# Antibody Fv variants against a glutaredoxin-like protein

The target was a glutaredoxin-like protein from Auchenorrhyncha.

Target sequence: MEEKPKGLPRLKLYTKDPCPLCDELKEQLAPYQDRLQIVPVDITAPENSQYRKLYRYEIPVVFLEDRFVCKHRLDVSALERRLSQLEALQ

Starting Fv, numbered sequentially along each chain: VH: QVQLVQSGAEVKKPGASVKVSCKASGYTSANSYDHWVRQAPGQRLEWMGDIEPYDGWVGYNQKFKGRVTITRDTSASTAYMELSSLRSEDTAVYYCARGHGSQILSWGQGTLVTVSS VL: DIVMTQSPLSLPVTPGEPASISCRSRQSLYNPVNDYALAWYLQKPGQSPQLLIYKASNRFSGVPDRFSGSGSGTDFTLKISRVEAEDVGVYYCFQAIQPPPTFGGGTKLEIK

A model of the two together, with the target as the first chain:
Amino acid sequence: MEEKPKGLPRLKLYTKDPCPLCDELKEQLAPYQDRLQIVPVDITAPENSQYRKLYRYEIPVVFLEDRFVCKHRLDVSALERRLSQLEALQ
Amino acid sequence: QVQLVQSGAEVKKPGASVKVSCKASGYTSANSYDHWVRQAPGQRLEWMGDIEPYDGWVGYNQKFKGRVTITRDTSASTAYMELSSLRSEDTAVYYCARGHGSQILSWGQGTLVTVSS
Amino acid sequence: DIVMTQSPLSLPVTPGEPASISCRSRQSLYNPVNDYALAWYLQKPGQSPQLLIYKASNRFSGVPDRFSGSGSGTDFTLKISRVEAEDVGVYYCFQAIQPPPTFGGGTKLEIK
């Protein structure tokens, strides 16, 4: 089995449409496209029903490498702190 | 500063349906959820479900799924809860409530539904 | 469904004295983003419930500072530092940490 090449840190964004807060947070993440692999997770998709039940009151929800970062609005300080730590390991 | 006014008390026979309305007035948040909660005489409060802002997806309590329908008419600022196949144990006060997500901030005055043969 | 157990069921209190109400879950409550969605409501006789505490410890606007909430995980407490006659009613905890949201069984506060 071939080892995956190292890539950008993965940011999961739990989201739906329509969601004004989700749209706002997506816009705030746009400058990070060169530093993050942004992975939207549509909670309305049938395969994501467990996430809809768990997160629907809290979206948008942001995880970086499977660790919770923030919800509702982007916490830039928390994101930058965590991201800088990951970048230093590369 | 949201006020919730519910439709009046109802007396129903077993097997019938009831539809309770809940009209909101005052400031309405874009992220407002309309919750439905009931309270049988001498019993605890029981969450029945809620309807999400915008897309109208309904989170049902599984206990009531199949008999409860929650809907909203956004143009009239009104939410509805309909309970079908009524039984005597469905006798309760039915509350609508509104909040930010799961944080319920405002409650309607309650609607007594009495189911008797 | 998560069962929230309140104690005591009935709480007779002399005016001016403190009161403490417990709300507990025997099942683990886990939600990595929502471990604080625990609220306390007061239902005065003949009235709709009213919010007292949200996110376990935050007083809602207009609620007197004699009310305080605390706790996390599976164990939550509402305290009234000095009970007044207007505090009579049934107190309910409400969790929305794990779906579906559920209420506790209630604690009836009475003046003795």

All structures and binding outcomes here were computed, and none was measured in an assay.

## Variant 1

With heavy-chain D to Q at position 50, E to S at 52 and G to L at 101, predicted recognition was far poorer than in the running best, the starting design. No reliable pose emerged. In CDR-H2, D50 had paired with target R56 and hydrogen-bonded to Y57, while E52 had paired with target K16, R52 and R56. Lost charge may have contributed, but no change was isolated.

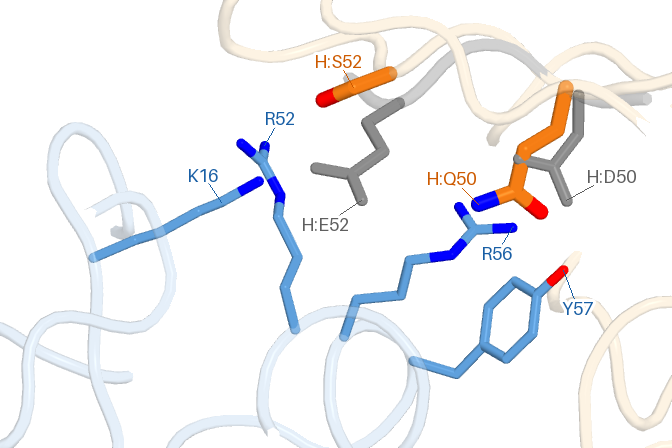
Heavy-chain positions 50 (D to Q) and 52 (E to S), overlaid on the earlier pose, with old side chains gray, new ones orange and target K16, R52, R56 and Y57 blue. Only one of the repeated predictions is pictured each time, with dashes for its possible hydrogen bonds; the discussion ignores those that don't recur across predictions.

## Variant 2

Heavy-chain G to R at position 101 was predicted to come out far behind the running best. This CDR-H3 glycine had only grazed target Y57, and the variant could not be placed reliably. Arginine was apparently hard to accommodate in this background.

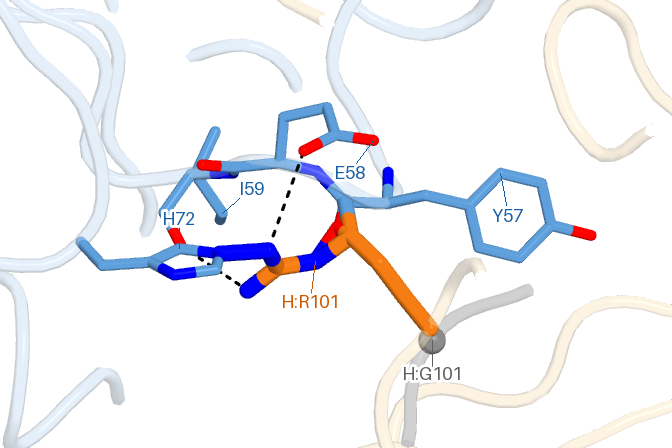
Heavy-chain G to R at 101, with target Y57, E58, I59 and H72.

## Variant 3

Heavy-chain A to I at position 30 and G to R at 101, with light-chain N to I at 34, raised predicted binding over the running best. R101 now formed a salt bridge with target E58, hydrogen-bonded to the L54 backbone and lay against Y57. Light-chain I34, in CDR-L1, gave up asparagine's hydrogen bond to target E58 and packed against L54 and E58. Heavy-chain I30 made no lasting contact.

Since R101 alone had fared badly, context mattered: I34 may have freed target E58 to pair with the arginine. All three changes were carried forward.

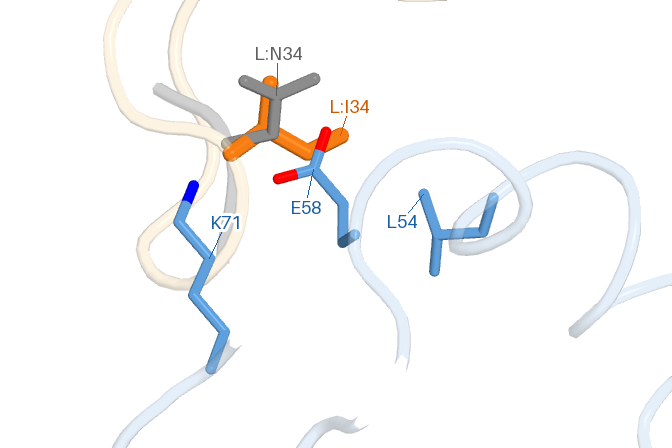
Light-chain N to I at 34, with target L54, E58 and K71.

## Variant 4

Put simply, heavy-chain E to N at position 52, D to Q at 55 and W to F at 57 made the binder stick far less tightly in the prediction. No dependable pose remained. Both acids had paired with target K16 and R52, and W57 had rested against target R52 and R56. The loss of charge could not be separated from the shrinking of the ring.

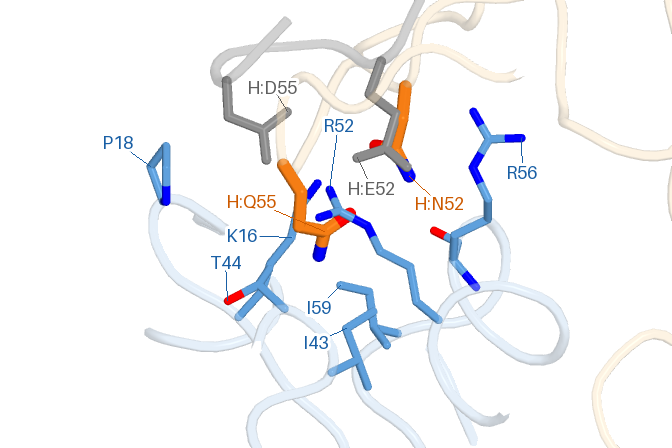
Heavy-chain positions 55 (D to Q) and 52 (E to N), overlaid on the earlier pose, with target K16, R52, R56 and neighbors.

## Variant 5

With heavy-chain V to T at position 58, the predicted hold was looser than that of the running best. Valine had made no persistent contact, whereas the T58 backbone hydrogen-bonded to target R52. Heavy-chain W57 gained contacts with target K16, I43 and R56, while E52 lost its salt bridges to target K16 and R56. CDR-H2 seemed to have resettled, but this mixed exchange did not clearly explain the decline.

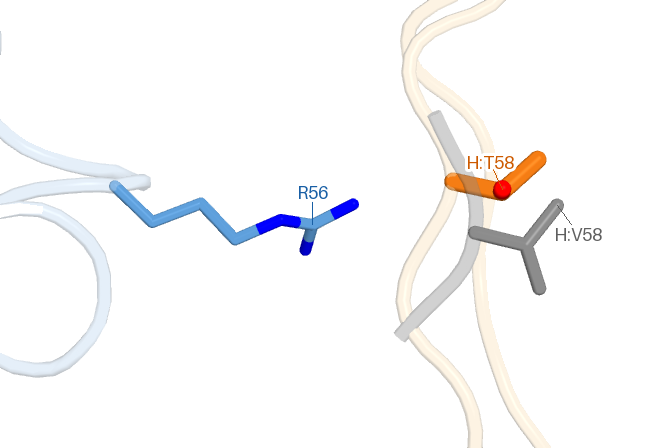
Heavy-chain V to T at 58, with target R56.

## Variant 6

All told, light-chain V to I at position 33 was predicted to bind far more weakly. Valine had nestled among target Y55, E58, V61, F63 and F68. Isoleucine kept the aromatic contacts and the backbone hydrogen bond to target K71, but lost E58 and V61. The site seemed too snug for an extra methylene group.

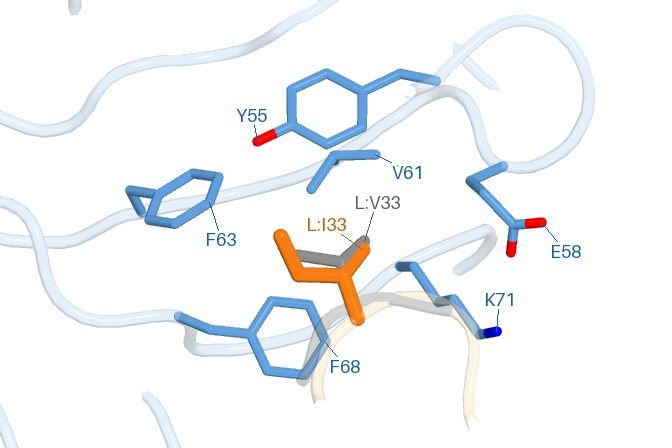
Light-chain V to I at 33, with target Y55, E58, V61, F63, F68 and K71.

## Variant 7

With heavy-chain N to G at position 31, D to A at 50 and Y to W at 54, predicted recognition was far poorer than in the running best. The pose became uncertain. N31 had only brushed target L21, and Y54 had lain against target P20. Alanine could not reproduce the bonds from D50 to target R56 and Y57, a plausible but unproven cause.

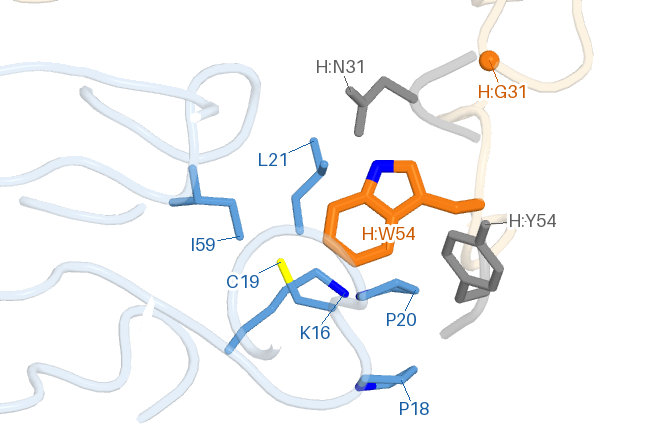
Heavy-chain Y to W at 54 and N to G at 31, with target K16, P18, P20, L21 and neighbors.

## Variant 8

Heavy-chain E to F at position 52, Y to Q at 54 and W to Y at 57 were together predicted to fall far behind the running best. Neither F52 nor Q54 kept a stable contact, so the salt bridges from position 52 and the packing against target P20 disappeared. Heavy-chain Y57 met target K16 and R56 but no longer R52. Thinner CDR-H2 contact probably contributed.

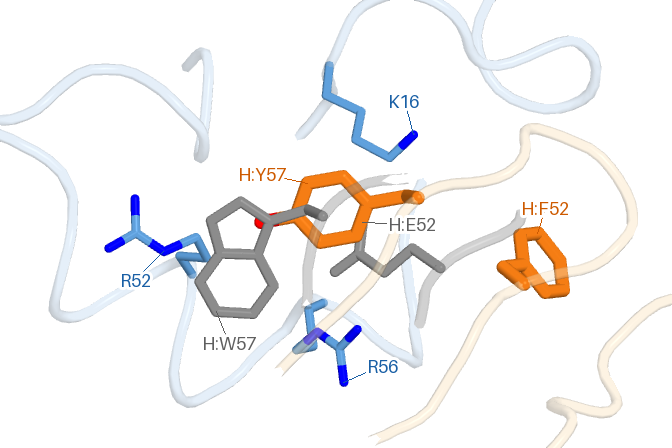
Heavy-chain W to Y at 57 and E to F at 52, with target K16, R52 and R56.

## Variant 9

Heavy-chain E to K at position 52 and P to N at 53, with light-chain I to V at 34, sharply lowered predicted binding. No credible pose was obtained. Lysine may have been repelled by target K16, R52 and R56. Heavy-chain P53 had no regular contact but may have shaped the loop, and valine shortened a side chain that had reached target L54 and E58.

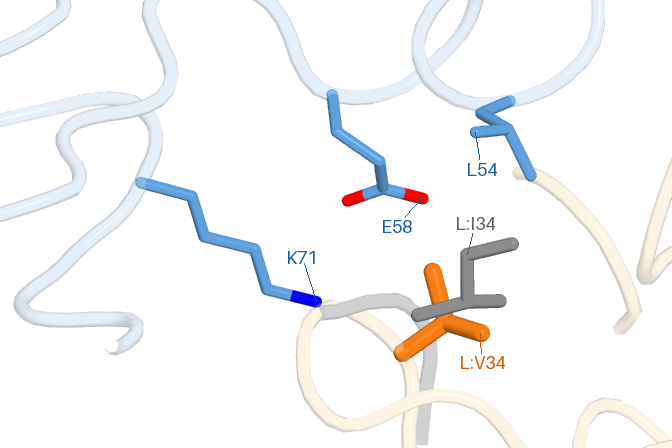
Light-chain I to V at 34, with target L54, E58 and K71.

## Variant 10

Put simply, heavy-chain E to L at position 52 was predicted to make the binder stick more tightly. Leucine gave up the salt bridges to target K16, R52 and R56 and only skimmed K16. Elsewhere, heavy-chain I30, H35 and W57 gained packing against target P20, Y57 and K16, respectively.

The glutamate was therefore dispensable, and its loss alone was unlikely to explain the earlier declines. Leucine may have let its neighbors settle closer while avoiding the cost of desolvating a charge. This variant became the running best.

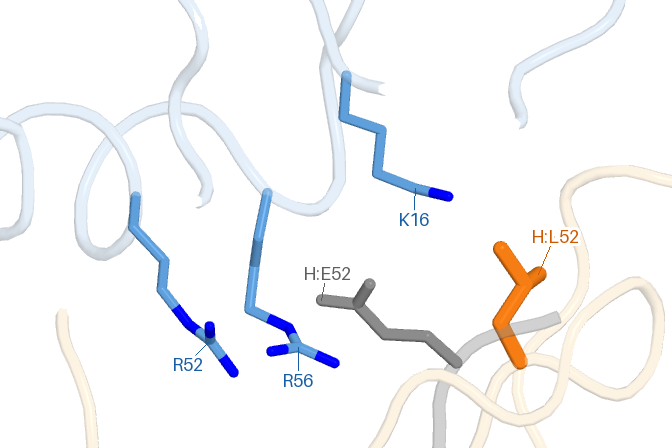
Heavy-chain E to L at 52, with target K16, R52 and R56.

## Variant 11

With heavy-chain L to S at position 52, and light-chain V to W at 33 and I to N at 34, the predicted hold was far looser than that of the running best. Its placement was unreliable. Tryptophan probably overfilled the site near target V61, F63 and F68, where even isoleucine had fared badly. N34 also restored the setting in which heavy-chain R101 had done poorly.

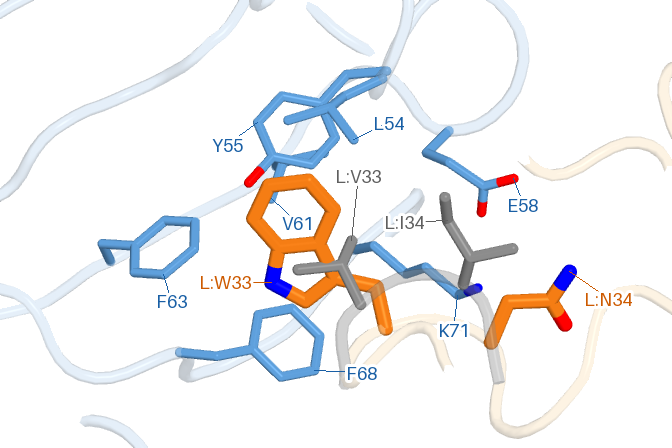
Light-chain positions 33 (V to W) and 34 (I to N), overlaid on the earlier pose, with target L54, E58, V61, F63, F68 and neighbors.

## Variant 12

All told, heavy-chain Y to F at position 33 and D to I at 50, with light-chain N to R at 31, gave far weaker predicted binding. No pose could be trusted. Phenylalanine lacked the hydroxyl that presumably bonded heavy-chain Y33 to the target R56 backbone, and isoleucine could not replace the polar bonds of D50. Light-chain N31 had scarcely reached target L54. Individual effects remained unresolved.

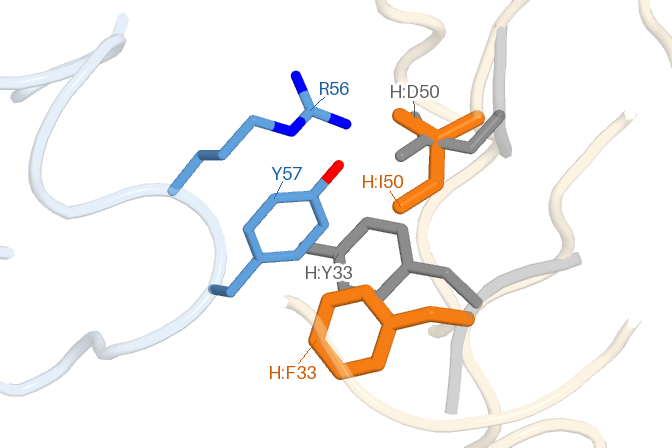
Heavy-chain positions 33 (Y to F) and 50 (D to I), overlaid on the earlier pose, with target R56 and Y57.

## Variant 13

With heavy-chain D to Q at position 50, and light-chain V to I at 33 and P to E at 99, predicted recognition was far poorer than in the running best. The model found no convincing pose. I33 had already been harmful alone, and Q50 removed the charge facing target R56. Any attraction between E99 and target K53, which the proline had touched, did not compensate.

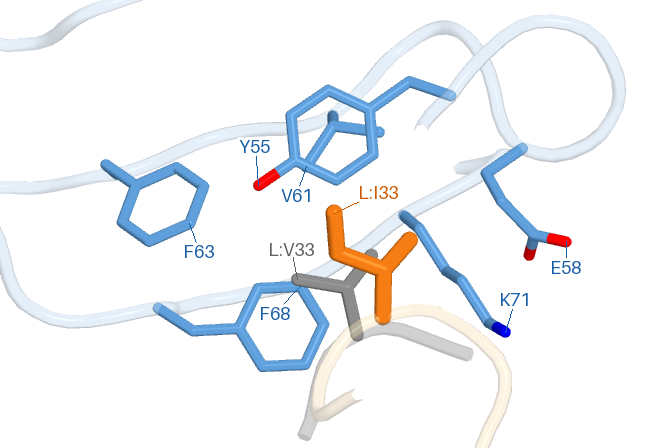
Light-chain V to I at 33, overlaid on the earlier pose, with target Y55, E58, V61, F63, F68 and K71.

## Variant 14

Heavy-chain I to F at position 30 was predicted to come out about level with the running best. Both side chains lay against target P20, suggesting that this CDR-H1 position accepted either hydrophobic shape. I30 was retained.

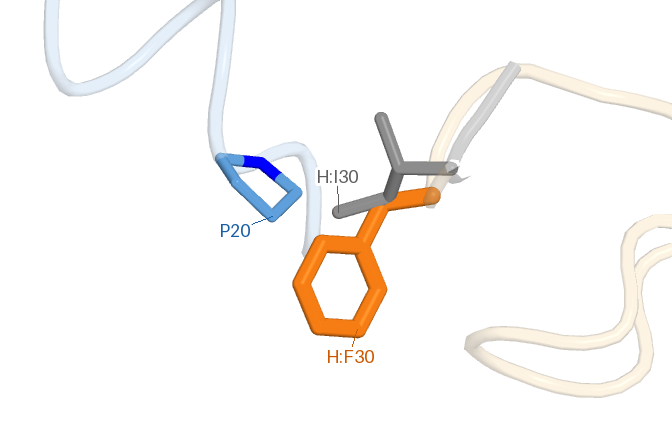
Heavy-chain I to F at 30, with target P20.

## Variant 15

Light-chain A to S at position 96, P to L at 99 and P to L at 101 raised predicted binding over the running best. In CDR-L3, P99 had touched only target K53. L99 packed against target K53, R56 and Y57 and formed a backbone-to-backbone hydrogen bond with K53, perhaps using the amide hydrogen that proline lacks. L101 newly reached target Y57, while position 96 remained without steady contact.

Heavy-chain W57 also gained contacts with target I59 and the R56 backbone, although some packing against target P18 and P20 was lost. Fuller enclosure of target R56 and Y57 plausibly explained the gain. The three changes were carried forward together.

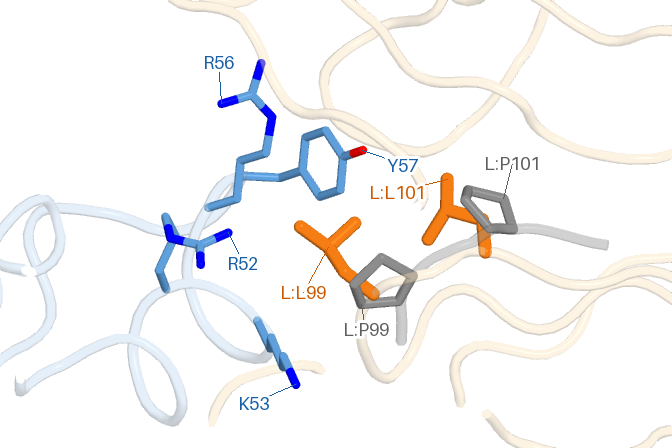
Light-chain P to L at 99 and 101, with target R52, K53, R56 and Y57.

## Variant 16

Put simply, heavy-chain Y to N at position 54, R to S at 101 and S to L at 102 were predicted to make the binder stick far less tightly. The pose shifted. R101 had engaged target Y57 and H72, whereas S101 met K53. N54 lost target P20, L102 lost target Y57, and heavy-chain Y33 left target R56 and Y57. The original residues may jointly have fixed the binder's orientation.

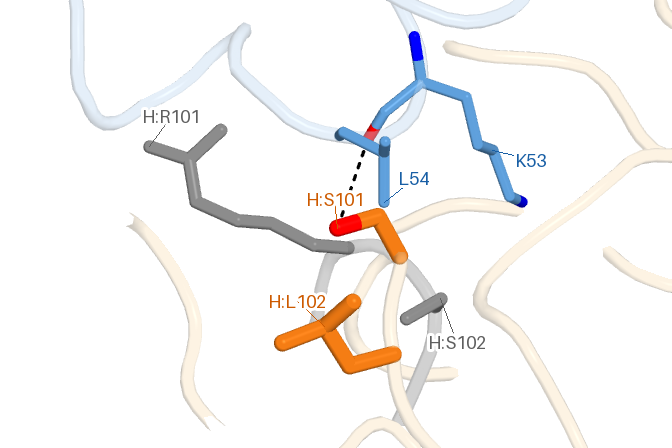
Heavy-chain positions 101 (R to S) and 102 (S to L), the old binder overlaid on the new pose, with target K53 and L54.

## Variant 17

With heavy-chain N to G at position 31, the predicted hold was neither appreciably firmer nor looser than that of the running best. Only a glancing contact with target L21 was lost. This suggested that the changes at heavy-chain positions 50 and 54 had mattered more in variant 7. N31 was retained.

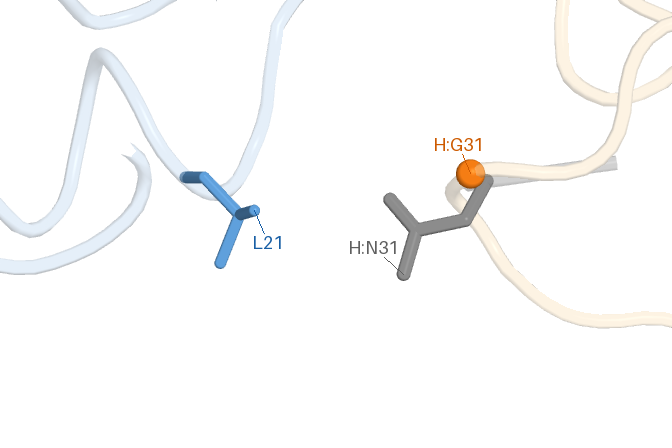
Heavy-chain N to G at 31, with target L21.

## Variant 18

All told, heavy-chain D to E at position 55 and R to S at 101, with light-chain Q to R at 98, gave far weaker predicted binding. The binder shifted position. E55 paired with target R56 instead of K16, S101 lost target Y57 and H72, and R98 only grazed target Q50. As in variant 16, heavy-chain Y33 lost its bond to target R56 and D50 paired with target K53. The shared loss of R101 was the likeliest cause, though it was not isolated.

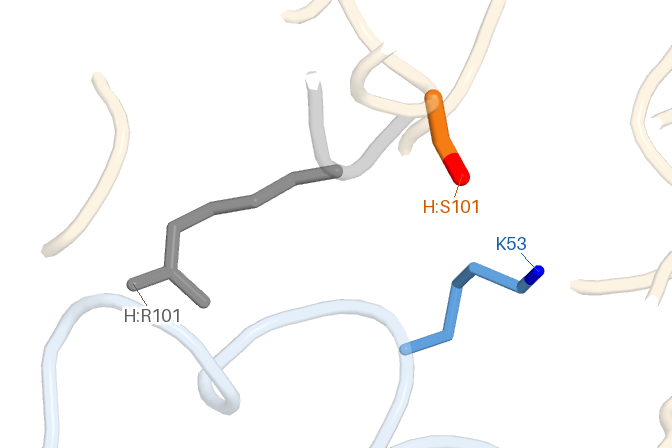
Heavy-chain R to S at 101, the old binder overlaid on the new pose, with target K53.

## Final design and target preferences

Variant 15 was the overall best, with a confidently modelled interface and far better predicted binding than the start. It carried new heavy-chain I30, L52 and R101 and light-chain I34, S96, L99 and L101.

Final sequence: VH: QVQLVQSGAEVKKPGASVKVSCKASGYTSINSYDHWVRQAPGQRLEWMGDILPYDGWVGYNQKFKGRVTITRDTSASTAYMELSSLRSEDTAVYYCARGHRSQILSWGQGTLVTVSS VL: DIVMTQSPLSLPVTPGEPASISCRSRQSLYNPVIDYALAWYLQKPGQSPQLLIYKASNRFSGVPDRFSGSGSGTDFTLKISRVEAEDVGVYYCFQSIQLPLTFGGGTKLEIK

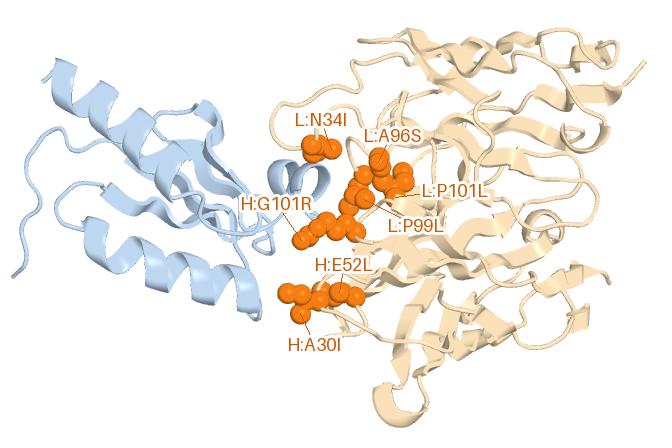
The final complex, with target pale blue, binder pale orange and side chains differing from the start as orange spheres.

The predictions favored enclosing target R56 and Y57 with both chains. Heavy-chain D50 supplied an acid, Y33 and W57 supplied aromatic surfaces and hydrogen bonds, and light-chain L99 and L101 added aliphatic packing. Heavy-chain R101 reached target Y57 and H72, but was favorable only alongside heavy-chain I30 and light-chain I34. The patch around target V61, F63 and F68 suited a small valine at light-chain 33. Near target K16, heavy-chain D55 provided charge while position 52 did better with leucine than glutamate, and heavy-chain Y54 covered target P20. Heavy-chain positions 30 and 31 tolerated the single changes tried.

The predictions argued against enlarging light-chain V33 or placing threonine at heavy-chain 58. They also disfavored replacing heavy-chain D50, Y54, W57 or R101, although that evidence came only from combined changes.